# Tuning an antibody Fv against an acidic helical surface

The site posed a problem of mixed chemistry: acidic side chains and histidines lay among exposed leucines, alanines and a tyrosine. A binder had to cover the nonpolar surface without burying carboxylates unpaired. The target was a Nocardia protein containing a protein-tyrosine-phosphatase-like N-terminal domain.

Target sequence: MTQSPVDHAAHPRGDLPLDQKLALEAAAARLLREFGDHTDEHTIDHLLYSTYNRVARQAKVETFLPLLAERFTRERLQAMTAPG

Starting Fv: VH: QVQLVQSGAEVKKPGASVKVSCKAFGYISDDHSTHWVRQAPGQGLEWVGWIRPANGRTNYAQKFQGRVTMTRDTSISTAYMELSRLRSDDTAVYYCARRPPNSLLFISFAYWGQGTMVTVSS VL: DIQMTQSPSSVSASVGDRVTIACRASQSIDGFLNWYQQRPGKAPQLLIYAASSLESGVPSRFSGSGSGTDFTLTINSLQPEDFATYYCQQSGSSPLTFGGGTKLEIK

Predicted complex (target, then binder):
Amino acid sequence: MTQSPVDHAAHPRGDLPLDQKLALEAAAARLLREFGDHTDEHTIDHLLYSTYNRVARQAKVETFLPLLAERFTRERLQAMTAPG
Amino acid sequence: QVQLVQSGAEVKKPGASVKVSCKAFGYISDDHSTHWVRQAPGQGLEWVGWIRPANGRTNYAQKFQGRVTMTRDTSISTAYMELSRLRSDDTAVYYCARRPPNSLLFISFAYWGQGTMVTVSS
Amino acid sequence: DIQMTQSPSSVSASVGDRVTIACRASQSIDGFLNWYQQRPGKAPQLLIYAASSLESGVPSRFSGSGSGTDFTLTINSLQPEDFATYYCQQSGSSPLTFGGGTKLEIK
Repeated sequence: MTQSPVDHAAHPRGDLPLDQKLALEAAAARLLREFGDHTDEHTIDHLLYSTYNRVARQAKVETFLPLLAERFTRERLQAMTAPG
Repeated sequence: QVQLVQSGAEVKKPGASVKVSCKAFGYISDDHSTHWVRQAPGQGLEWVGWIRPANGRTNYAQKFQGRVTMTRDTSISTAYMELSRLRSDDTAVYYCARRPPNSLLFISFAYWGQGTMVTVSS
Repeated sequence: DIQMTQSPSSVSASVGDRVTIACRASQSIDGFLNWYQQRPGKAPQLLIYAASSLESGVPSRFSGSGSGTDFTLTINSLQPEDFATYYCQQSGSSPLTFGGGTKLEIK
């Protein structure tokens, strides 16, 4: 039973390092341009942040978390906008 | 640097409609929504809805569903809010608001119009 | 709909005081919370976004904290221009909703 090197609590929303915040903002912009005809801004923001927080709980380093969160969010948005 | 300029004050009778405009000066992103927020005299802020200029999609607070129509004209960077079947309790200042063009993560209203007073009286 | 409850509804304070305003969401909004200042007869002005990020040009005596359901705006060393009404607002779910406001009065 070993604690992760990353804190048990993912970084609180208000305490995100500047580089993570900027990367998430860029990710949100890309997703909004891709999916904005089929979903809305706050849906994208919510999904991206909830995905980021989920993956951050398991991560040892933060550098790639925004890209990973974007990838999973894109996959979810693609599934939500697929036929049927 | 963005400035939102709204149309002038309106006095209406109950049952009428009002259409308020919000023209943006400076750089805006059509991908970001223009929001409408109202404030009755002496009261708090109440969100009415948004319109996304790029595609015309709208989302209205349920209280206004069926009475509000939001439109836009991207060629003149202008959003519109029309409220129909006016009642005295629709008397309020109506604001348009937008997020910064370079901040895409959170809906935060860094830019507000000056407000349009709509007075509904018999 | 997510209800936002602000407390107190009003507070009297003196220049130089430290003031804390609370905002509670009826369900989790993660960090999707904004704070606005509104002076009489003026449009609201953004102070804090994303719970704790200070908007450009806002004095550092303002700070925000919290996540989930419980949020706080703190004003350190209150200045004469800080006497206004303050609103929290959630942007995590449609419809976007505001707190009822906190009027900060000089005493």

All structures and binding outcomes here were computed predictions, and none was measured. Binder residues are marked VH or VL, and unmarked residues belong to the target. Numbering is sequential along each chain and follows no antibody scheme. Each trial modified the running best, initially the starting Fv, and only improvements were carried forward.

## Trial 1: VH H32->Q

VH H32->Q, in CDR-H1, left computed binding about level. The histidine had rested against E41, whereas glutamine only grazed L32 and E41. VH R52 gained a salt bridge to D37 but left L32, and VH L105 reached D45, so gains and losses may have cancelled.

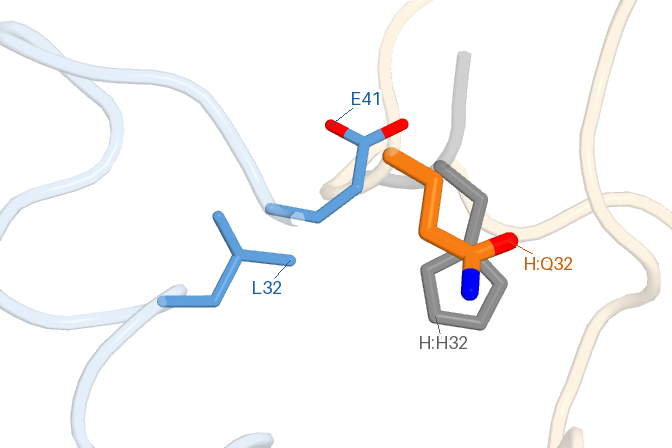
VH H32->Q beside L32 and E41, with the old side chain gray, the new one orange and target residues blue. Each close-up shows one of several predicted models, with close polar atoms joined by dashes; the text counts only contacts that most of the models share.

## Trial 2: VH R57->Y

With VH R57->Y in CDR-H2, computed binding went down. Arginine had lain against D37, and the tyrosine could not be placed reliably. A flexible cation probably suited this acidic loop better than a neutral ring.

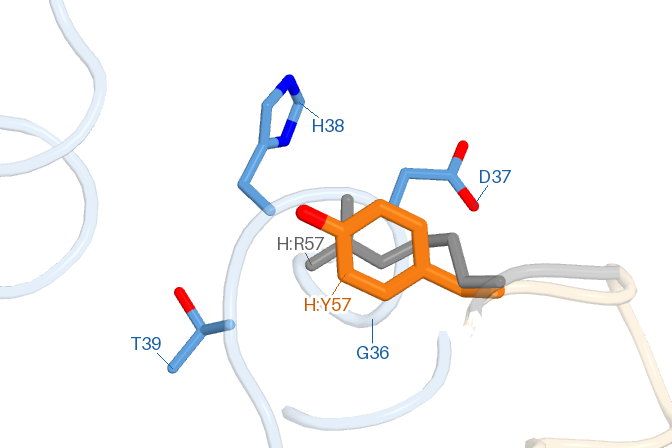
VH R57->Y with G36, D37, H38 and T39.

## Trial 3: VL G31->K

Computed binding went up with VL G31->K in CDR-L1, giving a new running best. Glycine had made no lasting contact, while lysine hydrogen-bonded to the G14 backbone and leaned on Y49. Its added reach apparently outweighed the loss of a hydrogen bond from VH R52 to the L32 backbone.

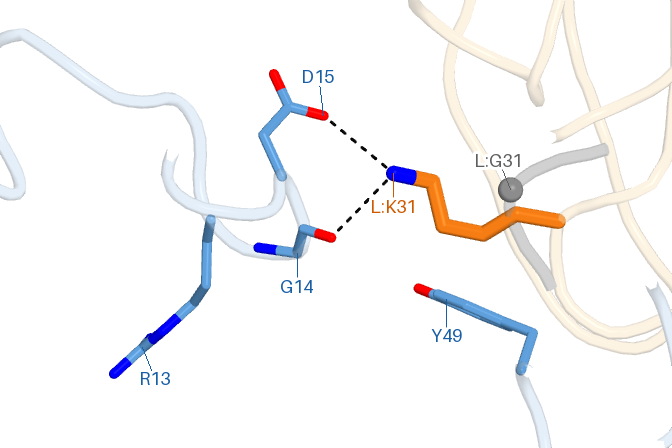
VL G31->K with R13, G14, D15 and Y49.

## Trial 4: Mutations in CDR-H3 and CDR-L3

Together, VH F106->Y, VH I107->F, VL S91->R and VL G92->A sent computed binding down. VH F106 had contacted Y49, VH I107 had fitted against E41, H42 and D45, and both VL residues had brushed H42. None of the replacements had a dependable modelled position. Crowding was plausible, since all four were larger, but no single mutation could be blamed.

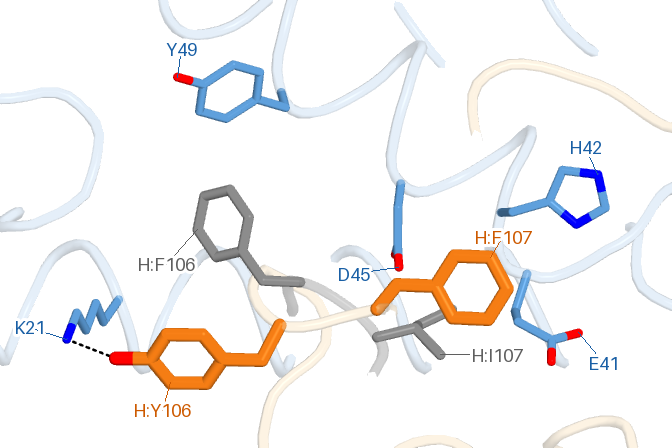
VH I107->F and VH F106->Y with K21, E41, H42, D45 and Y49.

## Trial 5: VH F106->V

On its own, VH F106->V in CDR-H3 brought computed binding down. Phenylalanine had sat against Y49, and the valine's placement was uncertain. A short, branched side chain probably could not replace the contact between two aromatic rings.

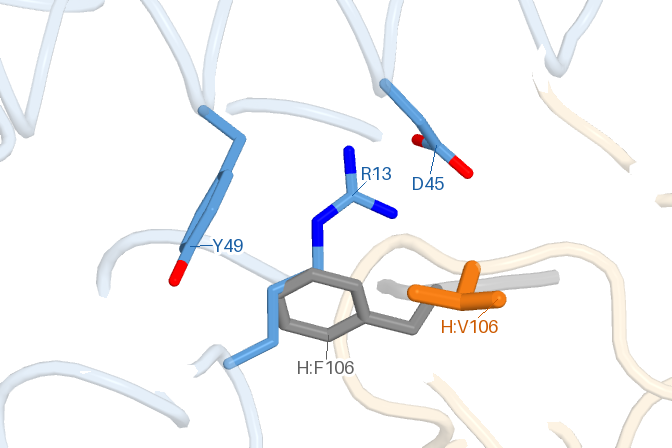
VH F106->V with R13, D45 and Y49.

## Trial 6: VH L105->N

Computed binding went down after VH L105->N in CDR-H3. Leucine had touched L24, but asparagine found no steady partner. VH L104 took up the L24 contact and VL S94 gained a backbone hydrogen bond with H42, yet a polar amide seemed a poor substitute on this nonpolar patch.

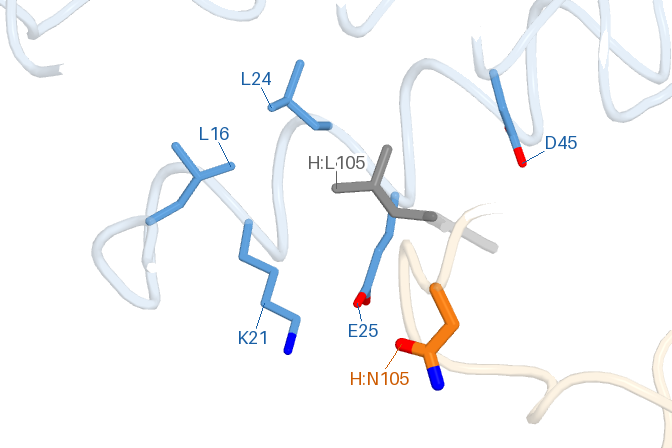
VH L105->N with L16, K21, L24, E25 and D45.

## Trial 7: VL F32->Y

VL F32->Y added a hydroxyl in CDR-L1, and computed binding went down. Phenylalanine had nestled against D45, H46 and Y49. Tyrosine kept the latter two and exchanged the D45 packing for a hydrogen bond to its backbone. That bond may not have repaid the cost of stripping water from the hydroxyl.

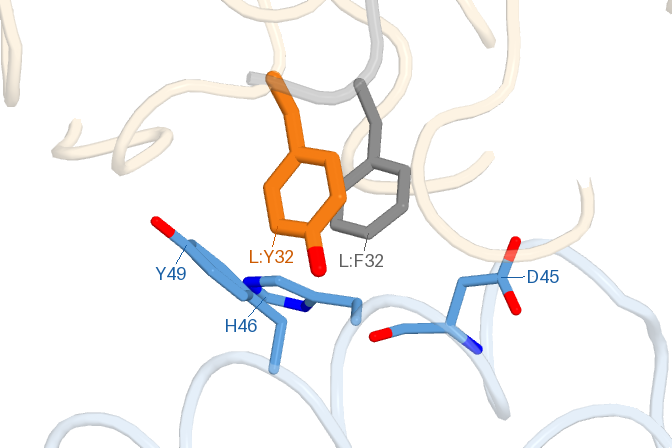
VL F32->Y with D45, H46 and Y49.

## Trial 8: VH L104->F

VH L104->F in CDR-H3 moved computed binding up and joined the running best. Leucine had contacted E25 and A29. Phenylalanine spread across A28, A29 and L32 and made a backbone hydrogen bond with E25. The small alanines probably left a shallow surface suited to a flat ring. Other hydrogen bonds appeared too: VH H35 with E41, and backbone bonds linking VH L105 with E25 and VH F106 with D45.

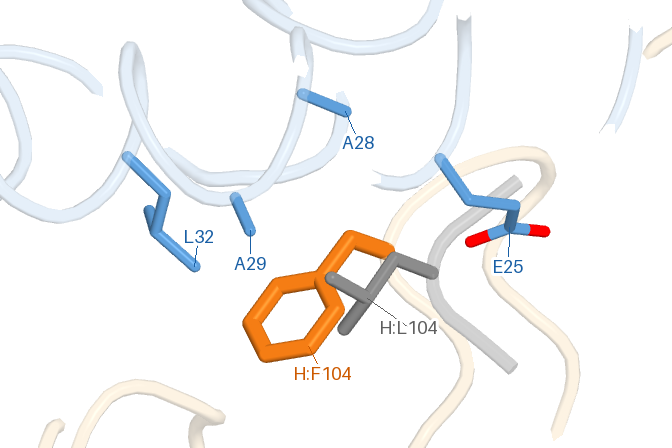
VH L104->F with E25, A28, A29 and L32.

## Trial 9: VH F106->V

Retried with VH F104 in place, VH F106->V took computed binding down. Valine kept neither the Y49 contact nor the backbone hydrogen bond with D45. VH F104 shifted from A29 toward L24 and E25, and the links from VH H35 to E41 and VH R52 to D37 disappeared. The lost ring may therefore have helped seat the whole loop.

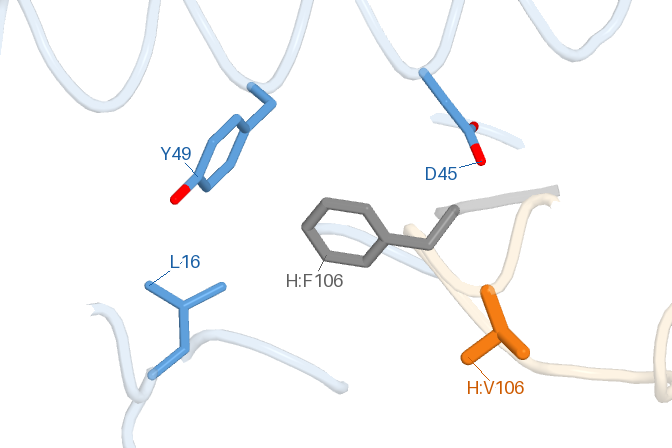
VH F106->V with L16, D45 and Y49.

## Trial 10: VL F32->Y

When VL F32->Y was repeated on the newer running best, computed binding went down. Of the contacts with D45, H46 and Y49, tyrosine retained only H46. Despite some new contacts elsewhere, VH H35 lost E41, VH R52 lost its D37 salt bridge and VH F104 left A29. Both attempts suggested that the hydroxyl fitted poorly here.

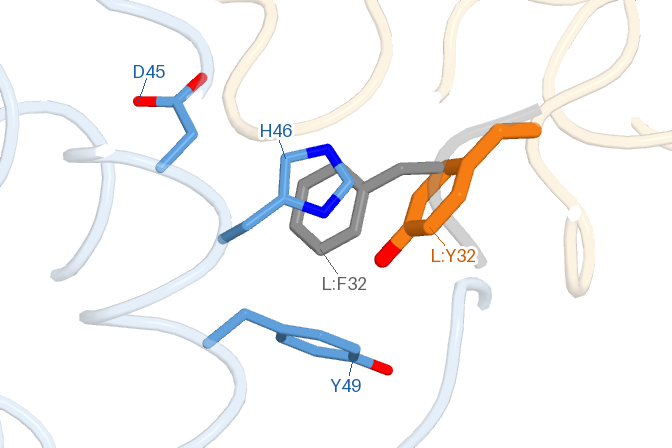
VL F32->Y beside D45, H46 and Y49.

## Trial 11: VL L96->E

Computed binding held roughly steady with VL L96->E in CDR-L3, so leucine stayed. Glutamate turned a faint touch on H42 into close contact and a hydrogen bond. That gain was perhaps offset as VL S94 left H42, VH H35 lost E41 and VH R52 lost its bridge to D37.

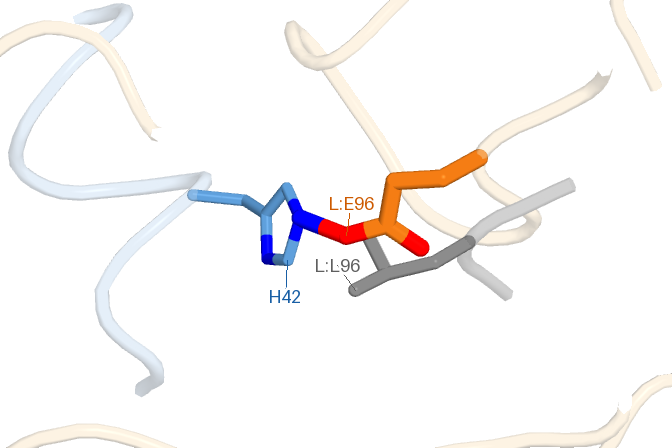
VL L96->E with H42.

## Trial 12: VH L105->Y

VH L105->Y pushed computed binding down. Tyrosine reached Y49 but gave up leucine's L24 contact and backbone hydrogen bond with E25. Neighbouring VH F104 also lost its bond with E25, suggesting that the bulkier residue displaced the loop.

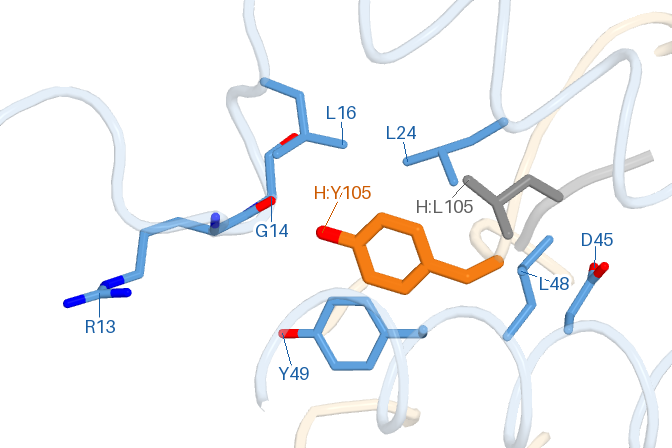
VH L105->Y with nearby residues including L24, D45, L48 and Y49.

## Trial 13: VH H32->Q

VH H32->Q returned, now alongside VL K31 and VH F104, and computed binding went up, making this the running best. Both histidine and glutamine only skimmed L32 and E41. Elsewhere VH R57 gained a salt bridge with D40, while VH H35 lost its bond to E41. The contacts did not clearly explain why a formerly neutral mutation now helped.

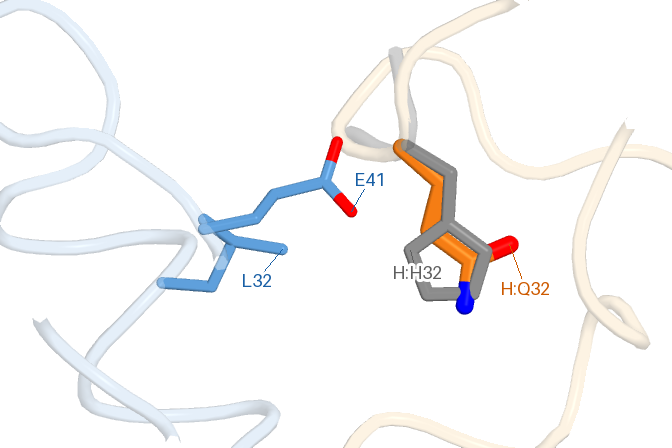
VH H32->Q with L32 and E41.

## Trial 14: VH F104->I

After VH F104->I, computed binding went down. Isoleucine touched only E25, giving up the ring's coverage of A28, A29 and L32. The backbone hydrogen bonds with E25 vanished both here and at VH L105. As with the original leucine, an aliphatic side chain seemed too small to span this patch.

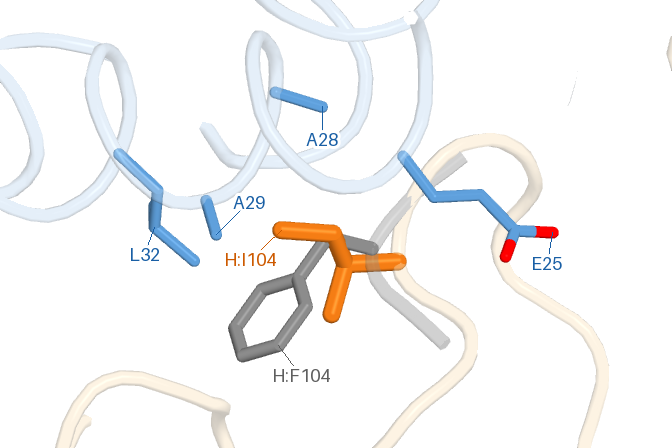
VH F104->I with E25, A28, A29 and L32.

## Trial 15: Mutations in CDR-H3, CDR-L2 and CDR-L3

The combination of VH R99->N, VH F106->N, VL S53->R and VL S94->R drove computed binding far down. VH R99 had formed salt bridges with E41 and D45, and VH F106 had engaged D45 and Y49, while the VL serines had made little or no contact. None of the new residues could be located with confidence. Losing both the charge pairing and the ring was a likely cause, though the effects were not separated.

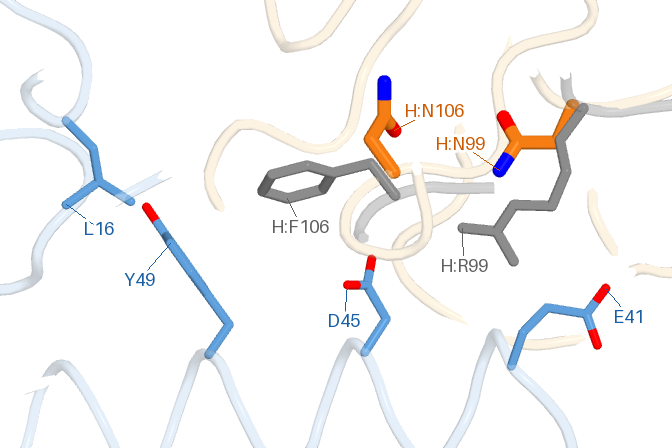
VH F106->N and VH R99->N with L16, E41, D45 and Y49.

## Trial 16: VH L105->Y

On the running best carrying VH Q32, VH L105->Y sent computed binding sharply down. Leucine had lain against L24 and E25, with a backbone hydrogen bond to the latter, and tyrosine had no trustworthy placement. Taken with the earlier variants, this pointed to a need for a medium-sized nonpolar side chain.

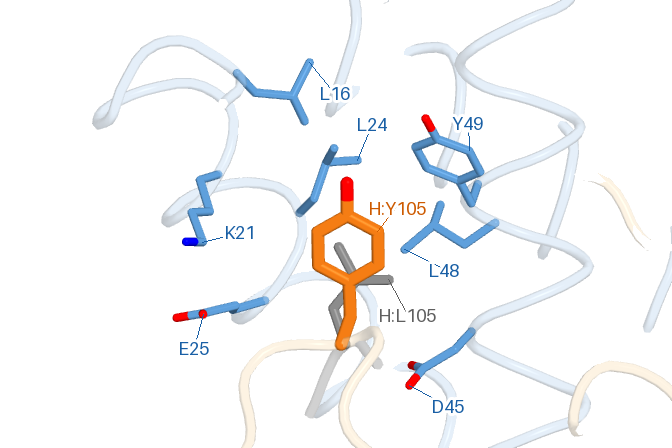
VH L105->Y with nearby residues including L24, E25, D45 and Y49.

## Trial 17: Mutations in CDR-H3, CDR-L1 and CDR-L3

VH S103->R, VH I107->P, VL I29->V and VL G92->Y were made together, and computed binding went up, so all four entered the running best. Where glycine had merely brushed H42, VL Y92 lay against H46 and made a backbone hydrogen bond with it. VH P107 rested on H42 and D45, dropping isoleucine's E41 contact and backbone bond with D45. VH R103 only grazed E25, as serine had, and VL position 29 still had no steady contact.

Elsewhere VH L105 gained D45 and Y49, and VL K31 regained Y49. The links from VH R57 to D40, VH F106 to D45 and VL Y49 to K21 were lost. The new tyrosine contact or a loop stiffened by proline may have helped, but neither was tested alone.

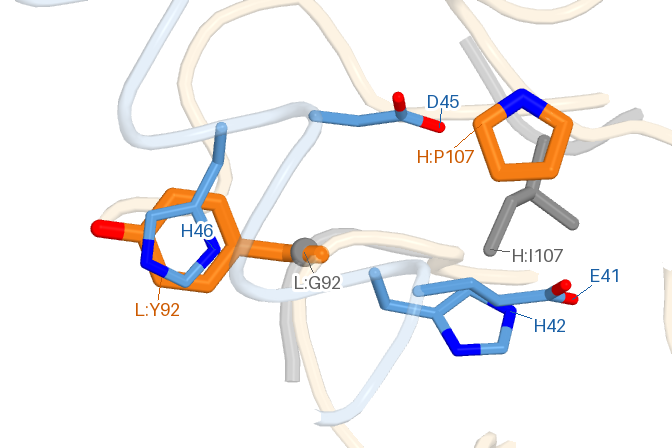
VH I107->P and VL G92->Y with E41, H42, D45 and H46.

## Trial 18: VL S52->T

VL S52->T in CDR-L2 left computed binding essentially unchanged and was not kept. Serine had no regular partner and threonine scarcely reached D15, consistent with a position at the rim of the interface.

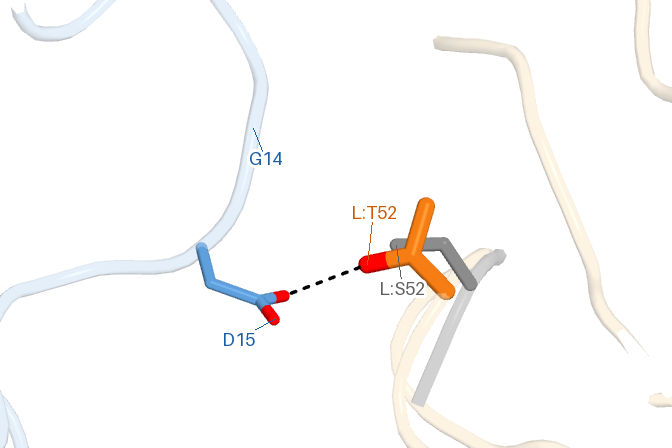
VL S52->T with G14 and D15.

## The overall best design

The design from trial 17 was the overall best: VH: QVQLVQSGAEVKKPGASVKVSCKAFGYISDDQSTHWVRQAPGQGLEWVGWIRPANGRTNYAQKFQGRVTMTRDTSISTAYMELSRLRSDDTAVYYCARRPPNRFLFPSFAYWGQGTMVTVSS VL: DIQMTQSPSSVSASVGDRVTIACRASQSVDKFLNWYQQRPGKAPQLLIYAASSLESGVPSRFSGSGSGTDFTLTINSLQPEDFATYYCQQSYSSPLTFGGGTKLEIK

It carried VH H32->Q, VH S103->R, VH L104->F, VH I107->P, VL I29->V, VL G31->K and VL G92->Y. Its computed binding was far above that of the starting Fv, and its interface was predicted with moderate confidence.

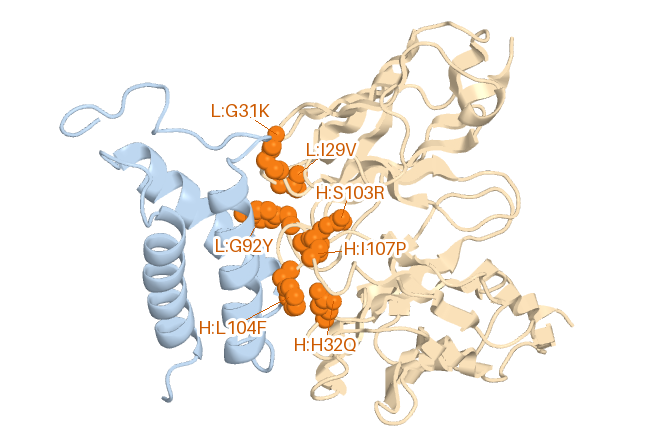
The final complex, with the target pale blue, the binder pale orange and side chains that differ from the start as orange spheres.

## What the predictions favored

The predictions favored a nonpolar CDR-H3 tip: an aromatic ring at VH 104 over A28, A29 and L32, leucine at VH 105 against L24, and phenylalanine at VH 106 against Y49. Alongside it they favored a long lysine at VL 31 and phenylalanine at VL 32, both meeting Y49. VH P107 and VL Y92 covered H42, D45 and H46, though they were supported only as part of a group, and VH Q32 helped in just one background.

The acidic residues were met by arginines, with VH R99 pairing with E41 and D45, VH R52 pairing with D37, and VH R57 lying along the same loop as D37. The predictions argued against neutral replacements for VH R57 and probably VH R99, smaller side chains at VH 104 or VH 106, a polar or bulky residue at VH 105, and a hydroxyl on the VL F32 ring. An extra hydrogen bond did not by itself ensure better computed binding.